Scientist: The target is a universal stress protein from a Candidatus Jordarchaeia archaeon: MYRKIMVATDGSEHSVKAVDHAIKLCKSTGAELLAVSVVNMDAFSCMEESDRDVYCKVQNALEKRANDILNDVEKKANKENVLVKKIIQMGDPAEVVVELAKREGADLIVIGTRGLLGVKRVVLGSHAEKIVRWSSVPVLVVR

The starting antibody Fv, with heavy (HC) and light (LC) chains each numbered sequentially, is: VH: DVQLQESGPSLVKPSQTLSLTCSVTGDSVSRGYWSWIRKFPGNRLEYMGYVYSYGTTDYNPSLKSRISITRDTSKNQYYLDLNSVTTEDTATYYCANGYLQYWGQGTLVTVSA VL: DIVLTQSPATLSVTPGNSVSLSCRASQSINNNLHWYQQKSHESPRLLIKYADDLESGIPSRFRGRGRGTRFRLSINSVETEDFGMYFCQQSNEYPYTFGGGTKLEIK

In silico complex, binder last:
């Protein structure tokens, strides 16, 4: 019986389907929802110190976007009276999801097949594949 | 549509336990989270806590170990017990769903000797 | 606990005029701020969720805005049924907290 179901979302259509499915599972099982959005600043790790103001503005914008994504999840879950814990964390998406699942005691990880960067007819995106390989709990992949 | 209704005594003596019932229709208390809120004289609102699936709870630290929120899924009711009350616990008590969209009508409880 | 400070405490208005109510948070709560109306002898009624999202069934004359620590509720062309208490509530962290309220009364 699931008590804590984690869903990872970046706001993409594939992750929205994962969110909708996770909410259904929480409604039917009584589990709480752990909604995670990962902020990945790796593309900006090479910025020089003189660009610190731009780096901070980009980080703030990405964190704001992550908050808005998770509030949309919460609005959907609230309609079903599902308890949501929202988590925004910096780092590599696959590493963060697996580590948060351990830390928060998640019983199930729900993910989409692809994220925002999934552009081809690939069966499983690179982050989803890593989560499936690295997870110590069941992983539900939603197409 | 979800409806909530508080019931219980309107007068409680100091040091006793205040016990209230919330009856719910239109949704099941076995799923989701269900809250208690109170409004003091002077219009100050305080969120007291909730009960969630499997009976898990989370309480406002200001109430410390005095509060207990439980449920009876067979009656579709959930309950507030507040121990060791004082006159400062005089308030209108509301039950509500977890994100506070649906509220009961409220019940005034006076704590007086 | 996050403290929400509402101002003014009382606001007198003639029906037909517009008003704006303030809510200030002691720390950033992003947009996790909700507005309630409570009339005499009634329970609170949710008006606006997440700072600016109007609840279903609430008249469009109500509008919310804000992010971070400063939030406002606007009522365009106040109607007689709008008089009563208005509360803000934050859901950014537990325990949830409420503001002290603004009383909207007829001038």
């Amino acid at each position: 019986m699931y008590r804590k179901i984690m869903v990872a979302t970046d706001g993409s259509e594939h992750s929205v389907k994962a969110v909708d499915h996770a909410i259904k599972l929480c409604k039917s099982t009584g589990a709480e929802l752990l909604a995670v959005s990962v902020v990945n600043m790796d593309a900006f790790s090479c910025m020089e110190e003189s660009d610190r103001d731009v780096y901070c503005k980009v980080q703030n914008a990405l964190e704001k976007r992550a908050n808005d994504i998770l509030n949309d999840v919460e609005k959907k879950a609230n309609k079903e009276n599902v308890l949501v814990k929202k988590i925004i964390q910096m780092g590599d998406p696959a590493e963060v999801v697996v580590e948060l699942a351990k830390r928060e005691g998640a019983d199930l990880i729900v993910i989409g097949t692809r994220g925002l960067l999934g552009v081809k007819r690939v069966v499983l995106g690179s982050h989803a594949e890593k989560i499936v390989r690295w997870s110590s709990v069941p992983v539900l992949v939603v197409r | 549509d979800v409806q909530l209704q508080e019931s219980g005594p309107s007068l409680v003596k100091p040091s006793q336990t205040l016990s209230l019932t919330c009856s719910v229709t239109g949704d099941s208390v076995s799923r989701g989270y269900w809250s208690w809120i109170r409004k003091f004289p002077g219009n100050r609102l305080e969120y007291m806590g909730y009960v969630y699936s499997y009976g898990t709870t989370d309480y406002n630290p200001s109430l410390k170990s005095r509060i207990s929120i439980t449920r009876d899924t067979s009656k579709n009711q959930y309950y507030l017990d507040l121990n060791s009350v004082t006159t400062e616990d005089t308030a209108t008590y509301y039950c509500a769903n977890g994100y506070l969209q649906y509220w009961g009508q409220g019940t005034l409880v006076t704590v007086s000797a | 606990d996050i403290v929400l400070t509402q101002s003014p405490a009382t606001l007198s208005v003639t029906p037909g005029n517009s008003v704006s109510l303030s809510c200030r948070a002691s720390q950033s709560i992003n947009n996790n701020l909700h507005w309630y109306q409570q009339k005499s002898h009634e329970s609170p009624r949710l008006l606006i969720k997440y700072a600016d999202d109007l609840e279903s069934g609430i008249p469009s004359r109500f509008r919310g805005r804000g992010r971070g620590t400063r939030f406002r509720l606007s009522i365009n062309s106040v109607e007689t049924e709008d008089f009563g208490m208005y509360f803000c509530q934050q859901s950014n962290e537990y325990p949830y907290t409420f503001g002290g309220g603004t009383k909207l009364e007829i001038k």

Colleague: The structures here are computed, so every effect on binding is a prediction rather than a measurement.

Scientist: What does HC Y50R/Y99W do?

Colleague: Predicted affinity decreases sharply. In the parent sequence, HC Y50 in CDR-H2 rests against target L83, and HC Y99 in CDR-H3 against target N78. The variant has no reliable bound pose. A charge beside leucine or a bulkier ring could each be the trouble.

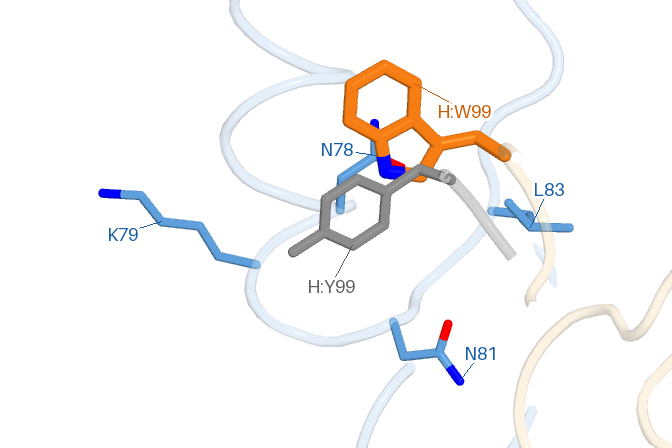
HC Y99W near target N78, K79, N81 and L83, with the old side chain gray, the new one orange and the target's residues blue. Throughout, dashed lines are the polar contacts of just the one model drawn; the text counts only contacts that most of the models share.

Scientist: And HC Y33F/Y50G?

Colleague: That scores far below the parent sequence, and the model cannot place it with confidence. HC Y33 in CDR-H1 normally lies along the target's N81–L83 loop. Phenylalanine keeps that ring while glycine removes the one at HC 50, so I suspect lost packing on target L83.

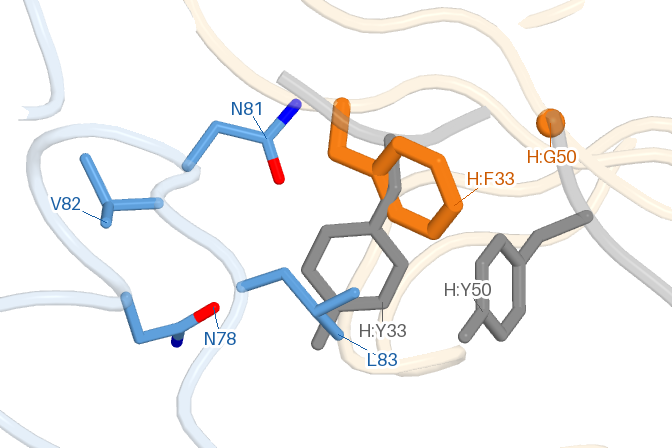
HC Y33F/Y50G beside target N78, N81, V82 and L83.

Scientist: What about HC Y50D/Y54K/Y99R with LC Y50F?

Colleague: The set is predicted to be strongly deleterious, leaving no dependable pose. Three contacting tyrosines become charged, including HC Y54, whose neighbor target R3 might repel lysine. LC Y50, in CDR-L2, also loses the hydroxyl that can hydrogen-bond to target E74 and N78.

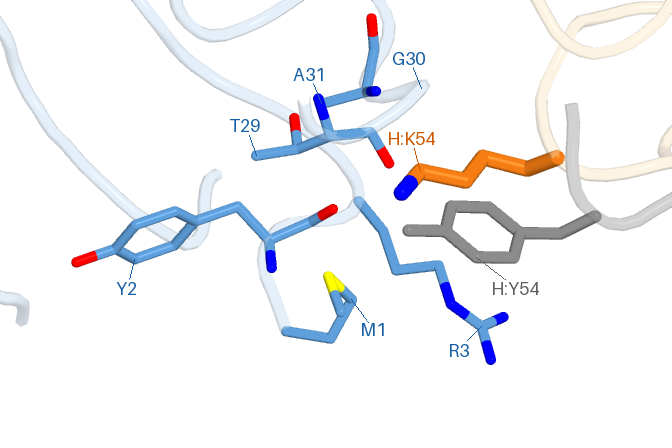
HC Y54K overlaid on the parent pose, near target M1, R3, T29 and G30.

Scientist: How does HC Y52R/N97S/G98S with LC Y50F fare?

Colleague: Predicted affinity is much lower. In the parent sequence, HC Y52 hydrogen-bonds to the backbone of target A31 and L83. HC N97 grazes target N81, and the HC G98 backbone bonds to it, so a side chain there might crowd the loop. Without a trustworthy pose, I can't apportion blame.

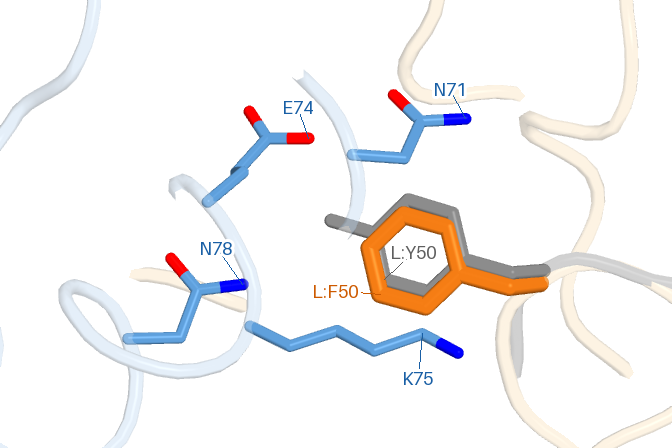
LC Y50F superimposed on the parent pose, with target N71, E74, K75 and N78.

Scientist: What happens with HC T56D/D58Y?

Colleague: Predicted affinity increases, and this becomes the parent sequence. Neither CDR-H2 position had a steady target contact before. HC D56 now just reaches target R3, while HC Y58 still makes no lasting contact. An acid near arginine is plausibly favorable, but so faint a contact explains little.

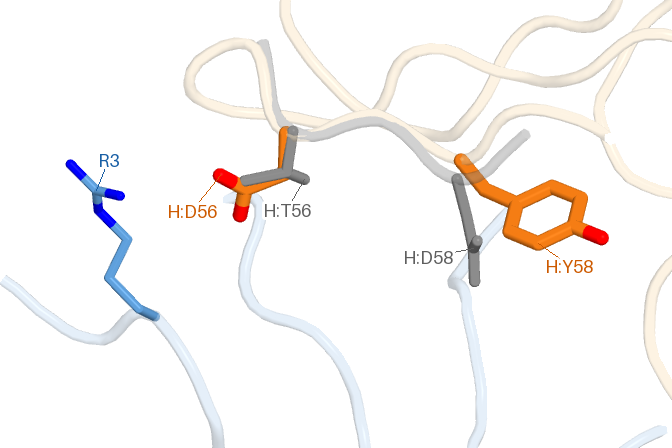
HC T56D/D58Y with target R3.

Scientist: What about HC Y33Q with LC N32L?

Colleague: The pair is predicted to be harmful. HC Q33 keeps the backbone hydrogen bond to target N81 but gives up the ring's packing on target N81, V82 and L83. In CDR-L1, LC L32 leans on target N71 but cannot make asparagine's hydrogen bond to target K86. Either loss could matter.

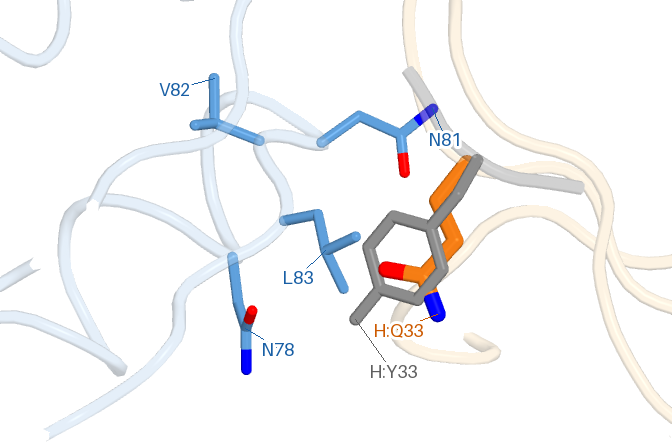
HC Y33Q facing target N78, N81, V82 and L83.

Scientist: And HC Y33K/S53H together with LC N31Y/D53E?

Colleague: Predicted affinity decreases greatly, and no convincing pose emerges. Lysine replaces the ring on the target's N81–L83 loop. Larger residues replace HC S53, which sits against target G30 and bonds to its backbone, and LC N31, which bonds to target N71. LC D53, paired with target K75, grows longer. Crowding is one possibility.

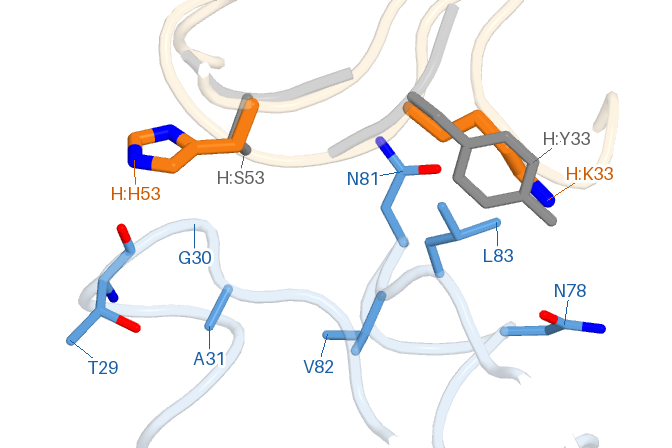
HC Y33K/S53H with target T29, G30, N81 and L83.

Scientist: Where does HC Y52S/Y54F land?

Colleague: It scores well below the parent sequence, by a large margin. HC S52 loses tyrosine's contacts with target G30 to E32 and L83. HC F54 still lies against target R3 and G30 but has no hydroxyl for the backbone of target T29. Nearby, HC R31 loses its bonds to the backbone of target K27 and S28. The loss can't be assigned to either substitution alone.

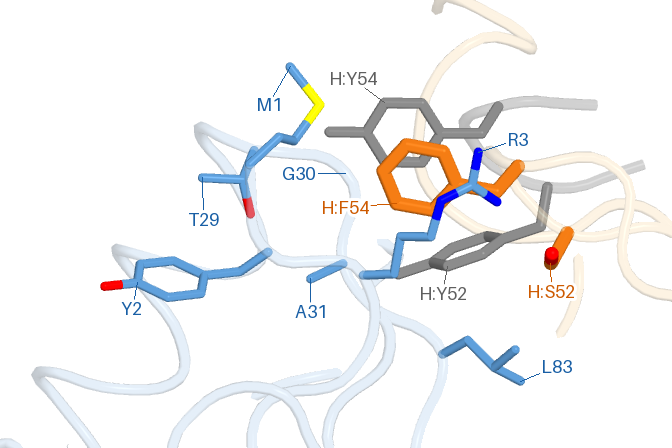
HC Y52S/Y54F near target R3, T29, G30, A31 and L83.

Scientist: What is the effect of HC Y33R/Y52E?

Colleague: It is predicted to be very harmful, and the pose is uncertain. Both rings flanked target L83, and both become charged. Burying charges beside leucine is probably costly, and target E32 may repel the new glutamate.

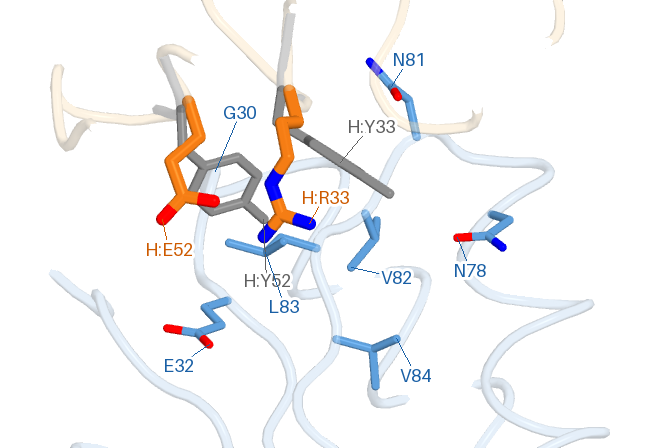
HC Y33R/Y52E laid onto the parent pose, around target E32, N81, V82 and L83.

Scientist: And HC Y50D/Y52V/Y54W/Y99R?

Colleague: Predicted affinity is far lower, with no credible pose to inspect. The variant replaces the tyrosines facing target L83, the target's T29–E32 stretch and target N78 all at once. Aspartate seems a poor partner for leucine, but any of the substitutions could contribute.

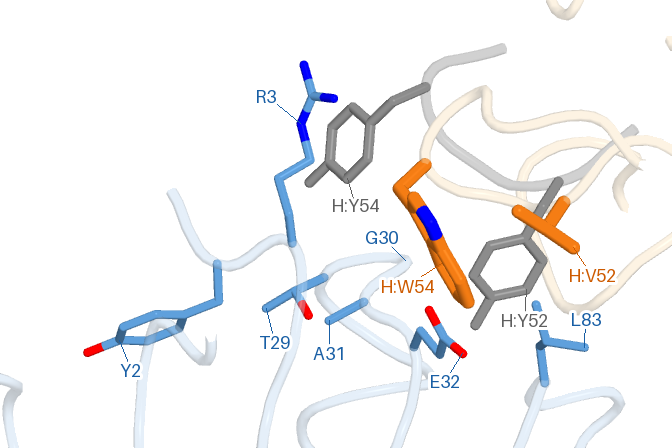
HC Y52V/Y54W overlaid on the parent pose, near target R3, T29, G30, E32 and L83.

Scientist: What comes of HC Y33F/Q101N?

Colleague: This is predicted to be beneficial and is carried forward. HC F33 keeps the backbone bond to target N81 and still lies against target N81 and L83, so the hydroxyl looks dispensable. In CDR-H3, HC N101 hydrogen-bonds to target N78, which glutamine didn't steadily reach. HC Y99 also gains packing on target E74 and N81. These gains may outweigh the lost light-chain links to target K75 and K86.

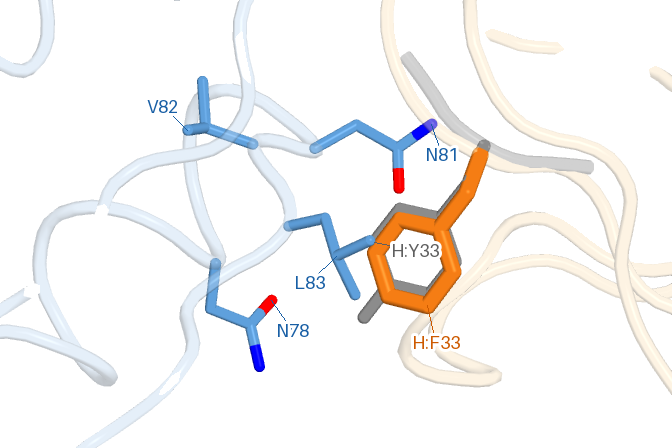
HC Y33F against target N78, N81, V82 and L83.

Scientist: How about HC R31N/Y52F/N101Q with LC N30S?

Colleague: That is predicted to be neutral, so the parent sequence stays. HC N31 loses arginine's bonds to the backbone of target K27 and S28, and HC Q101 only brushes target N78. HC F52 keeps its packing on target E32 and L83 but drops the backbone bonds. In return, LC S30 hydrogen-bonds to target N67 and N71, which asparagine hardly reached, and LC D53 regains its salt bridge with target K75. Gains and losses may cancel.

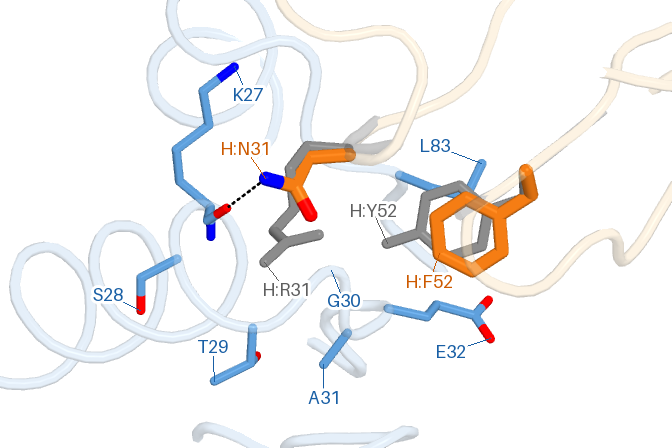
HC R31N/Y52F with target K27, S28, A31, E32 and L83.

Scientist: And HC F33Y with LC N30S?

Colleague: Predicted affinity decreases. HC Y33 makes the same contacts as phenylalanine, and LC S30 gains a bond to target N67, so the direct contacts don't explain it. Elsewhere, HC G98 loses its bond to target N81 and LC Y50 its bond to target N78, though other bonds form. A small shift in fit may be responsible.

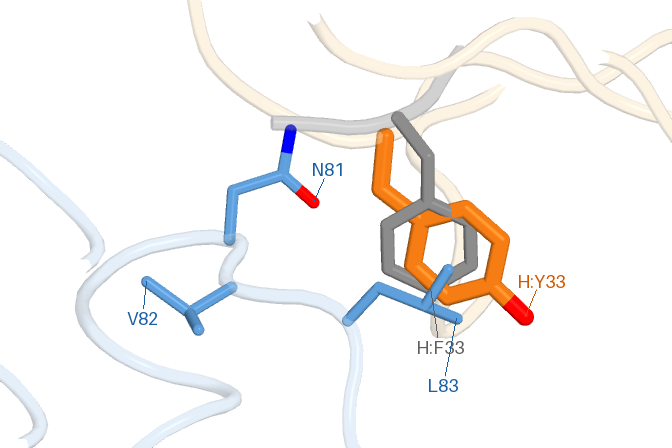
HC F33Y beside target N81, V82 and L83.

Scientist: What does HC Y52F/N97G/Y99I with LC N31Y give?

Colleague: It scores far below the parent sequence and finds no reliable pose. By now HC Y99 lies among target E74, N78, N81 and V82 and hydrogen-bonds to the backbone of target V82 and V84. Isoleucine has neither the reach nor the hydroxyl for that. HC Y52F appeared in a neutral variant, so I suspect this loss more, though the HC N97 and LC N31 substitutions could share the blame.

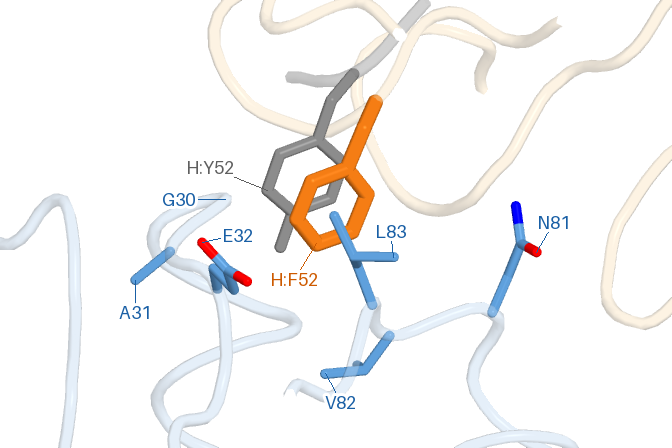
HC Y52F superimposed on the parent pose, near target A31, E32 and L83.

Scientist: What about HC D27Y/Y99K/N101H with LC N31H?

Colleague: The combination is predicted to be highly deleterious, and its placement is unresolved. HC D27 had no steady contact. The other substitutions remove the HC Y99 ring and the asparagines that bond to target N78 and N71. Flexible, charged lysine is unlikely to fill the tyrosine's niche.

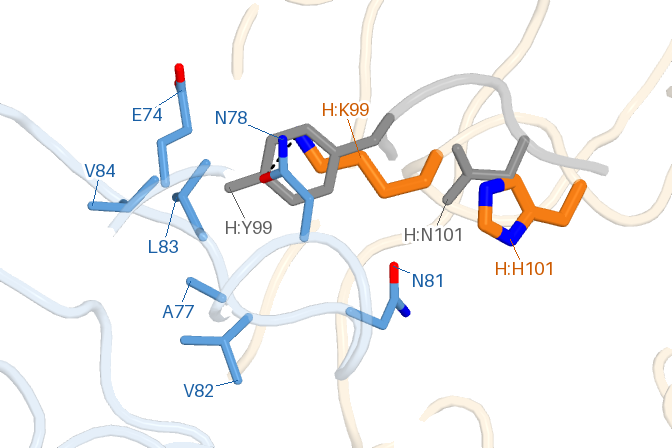
HC Y99K/N101H laid onto the parent pose, with target E74, N78, V82 and V84.

Scientist: And HC F33Y/Y99T?

Colleague: Predicted affinity is much lower. HC Y33 keeps its place on the target's N81–L83 loop, but HC T99 touches only target N78, losing the wider packing and the bonds to the backbone of target V82 and V84. HC F33Y cost less when paired with LC N30S, which points toward HC Y99T. Threonine's hydroxyl presumably sits on too short a side chain.

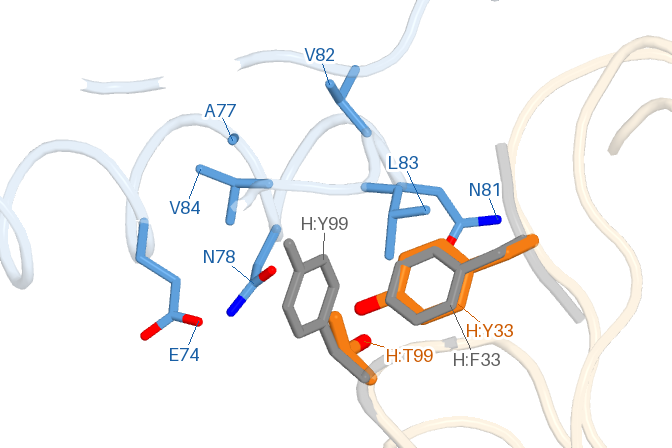
HC F33Y/Y99T near target N78, N81, V82, L83 and V84.

Scientist: What happens with HC Y52T and LC N30D/N31E/N32H?

Colleague: This is predicted to be helpful and becomes the parent sequence. LC D30 hydrogen-bonds to target N67 and N71, and LC H32 to target N71 and K86, where the asparagines made only glancing contact. LC E31 trades a hydrogen bond to target N71 for packing on it and a salt bridge with target K75.

HC T52 only skims target L83, and HC R31 loses its backbone bonds, while HC Y54 gains one to target Y2. I infer that CDR-L1 now suits the lysine-bearing helix well enough to cover those losses. HC Y52 is evidently replaceable here, which casts more suspicion on HC Y54F in the earlier HC Y52S/Y54F variant.

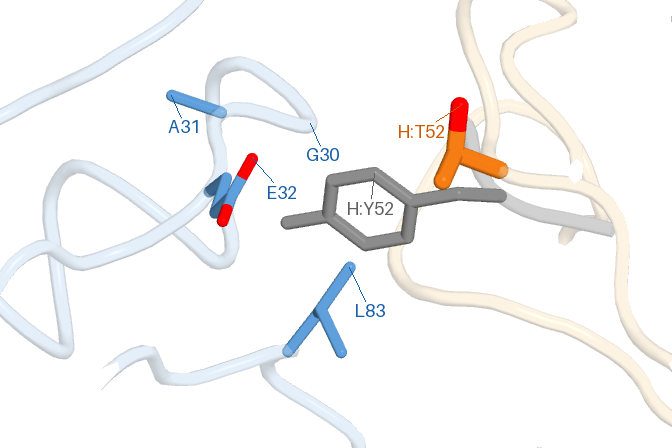
HC Y52T with target G30, A31, E32 and L83.

Scientist: Which design is best overall?

Colleague: That last variant, whose predicted affinity is far higher than the starting design's and whose modeled interface is confident. It carries HC Y33F/Y52T/T56D/D58Y/Q101N and LC N30D/N31E/N32H: VH: DVQLQESGPSLVKPSQTLSLTCSVTGDSVSRGFWSWIRKFPGNRLEYMGYVTSYGDTYYNPSLKSRISITRDTSKNQYYLDLNSVTTEDTATYYCANGYLNYWGQGTLVTVSA VL: DIVLTQSPATLSVTPGNSVSLSCRASQSIDEHLHWYQQKSHESPRLLIKYADDLESGIPSRFRGRGRGTRFRLSINSVETEDFGMYFCQQSNEYPYTFGGGTKLEIK

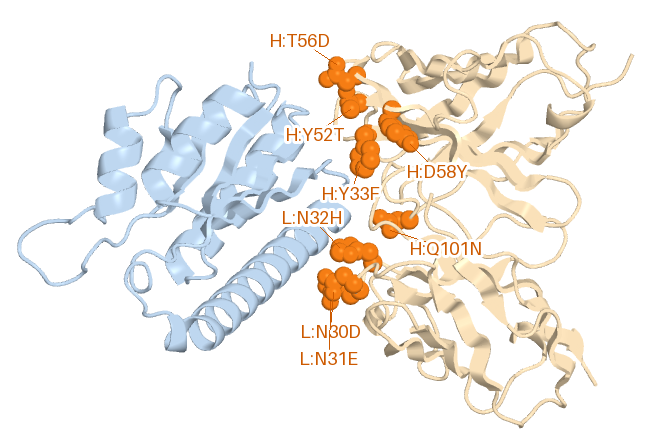
The whole final complex, with the target pale blue, the binder pale orange and side chains that differ from the start as orange spheres.

Scientist: So what does this target want from a binder?

Colleague: The predictions favor aromatic rings around the target's N81–L83 loop: phenylalanine at HC 33, tyrosine at HC 50, and tyrosine at HC 99, where it reaches the backbone of target V82 and V84. HC G98 and N101 add hydrogen bonds to target N81 and N78. Near the target's N-terminus and G30, they favor small HC S53, the ring and hydroxyl of HC Y54, and HC D56, which ends up in a salt bridge with target R3.

Along the target helix from N67 to N78, they favor acidic or hydrogen-bonding side chains at LC 30 to 32, with LC Y50 bonding to target E74 and N78. HC 31 and 52 appear more forgiving.

They disfavor replacing HC Y50, Y54 or Y99, putting charges at HC 33 or 52, and placing bulky rings at LC 31. Every variant changes several residues at once, so these preferences are inferred from combinations.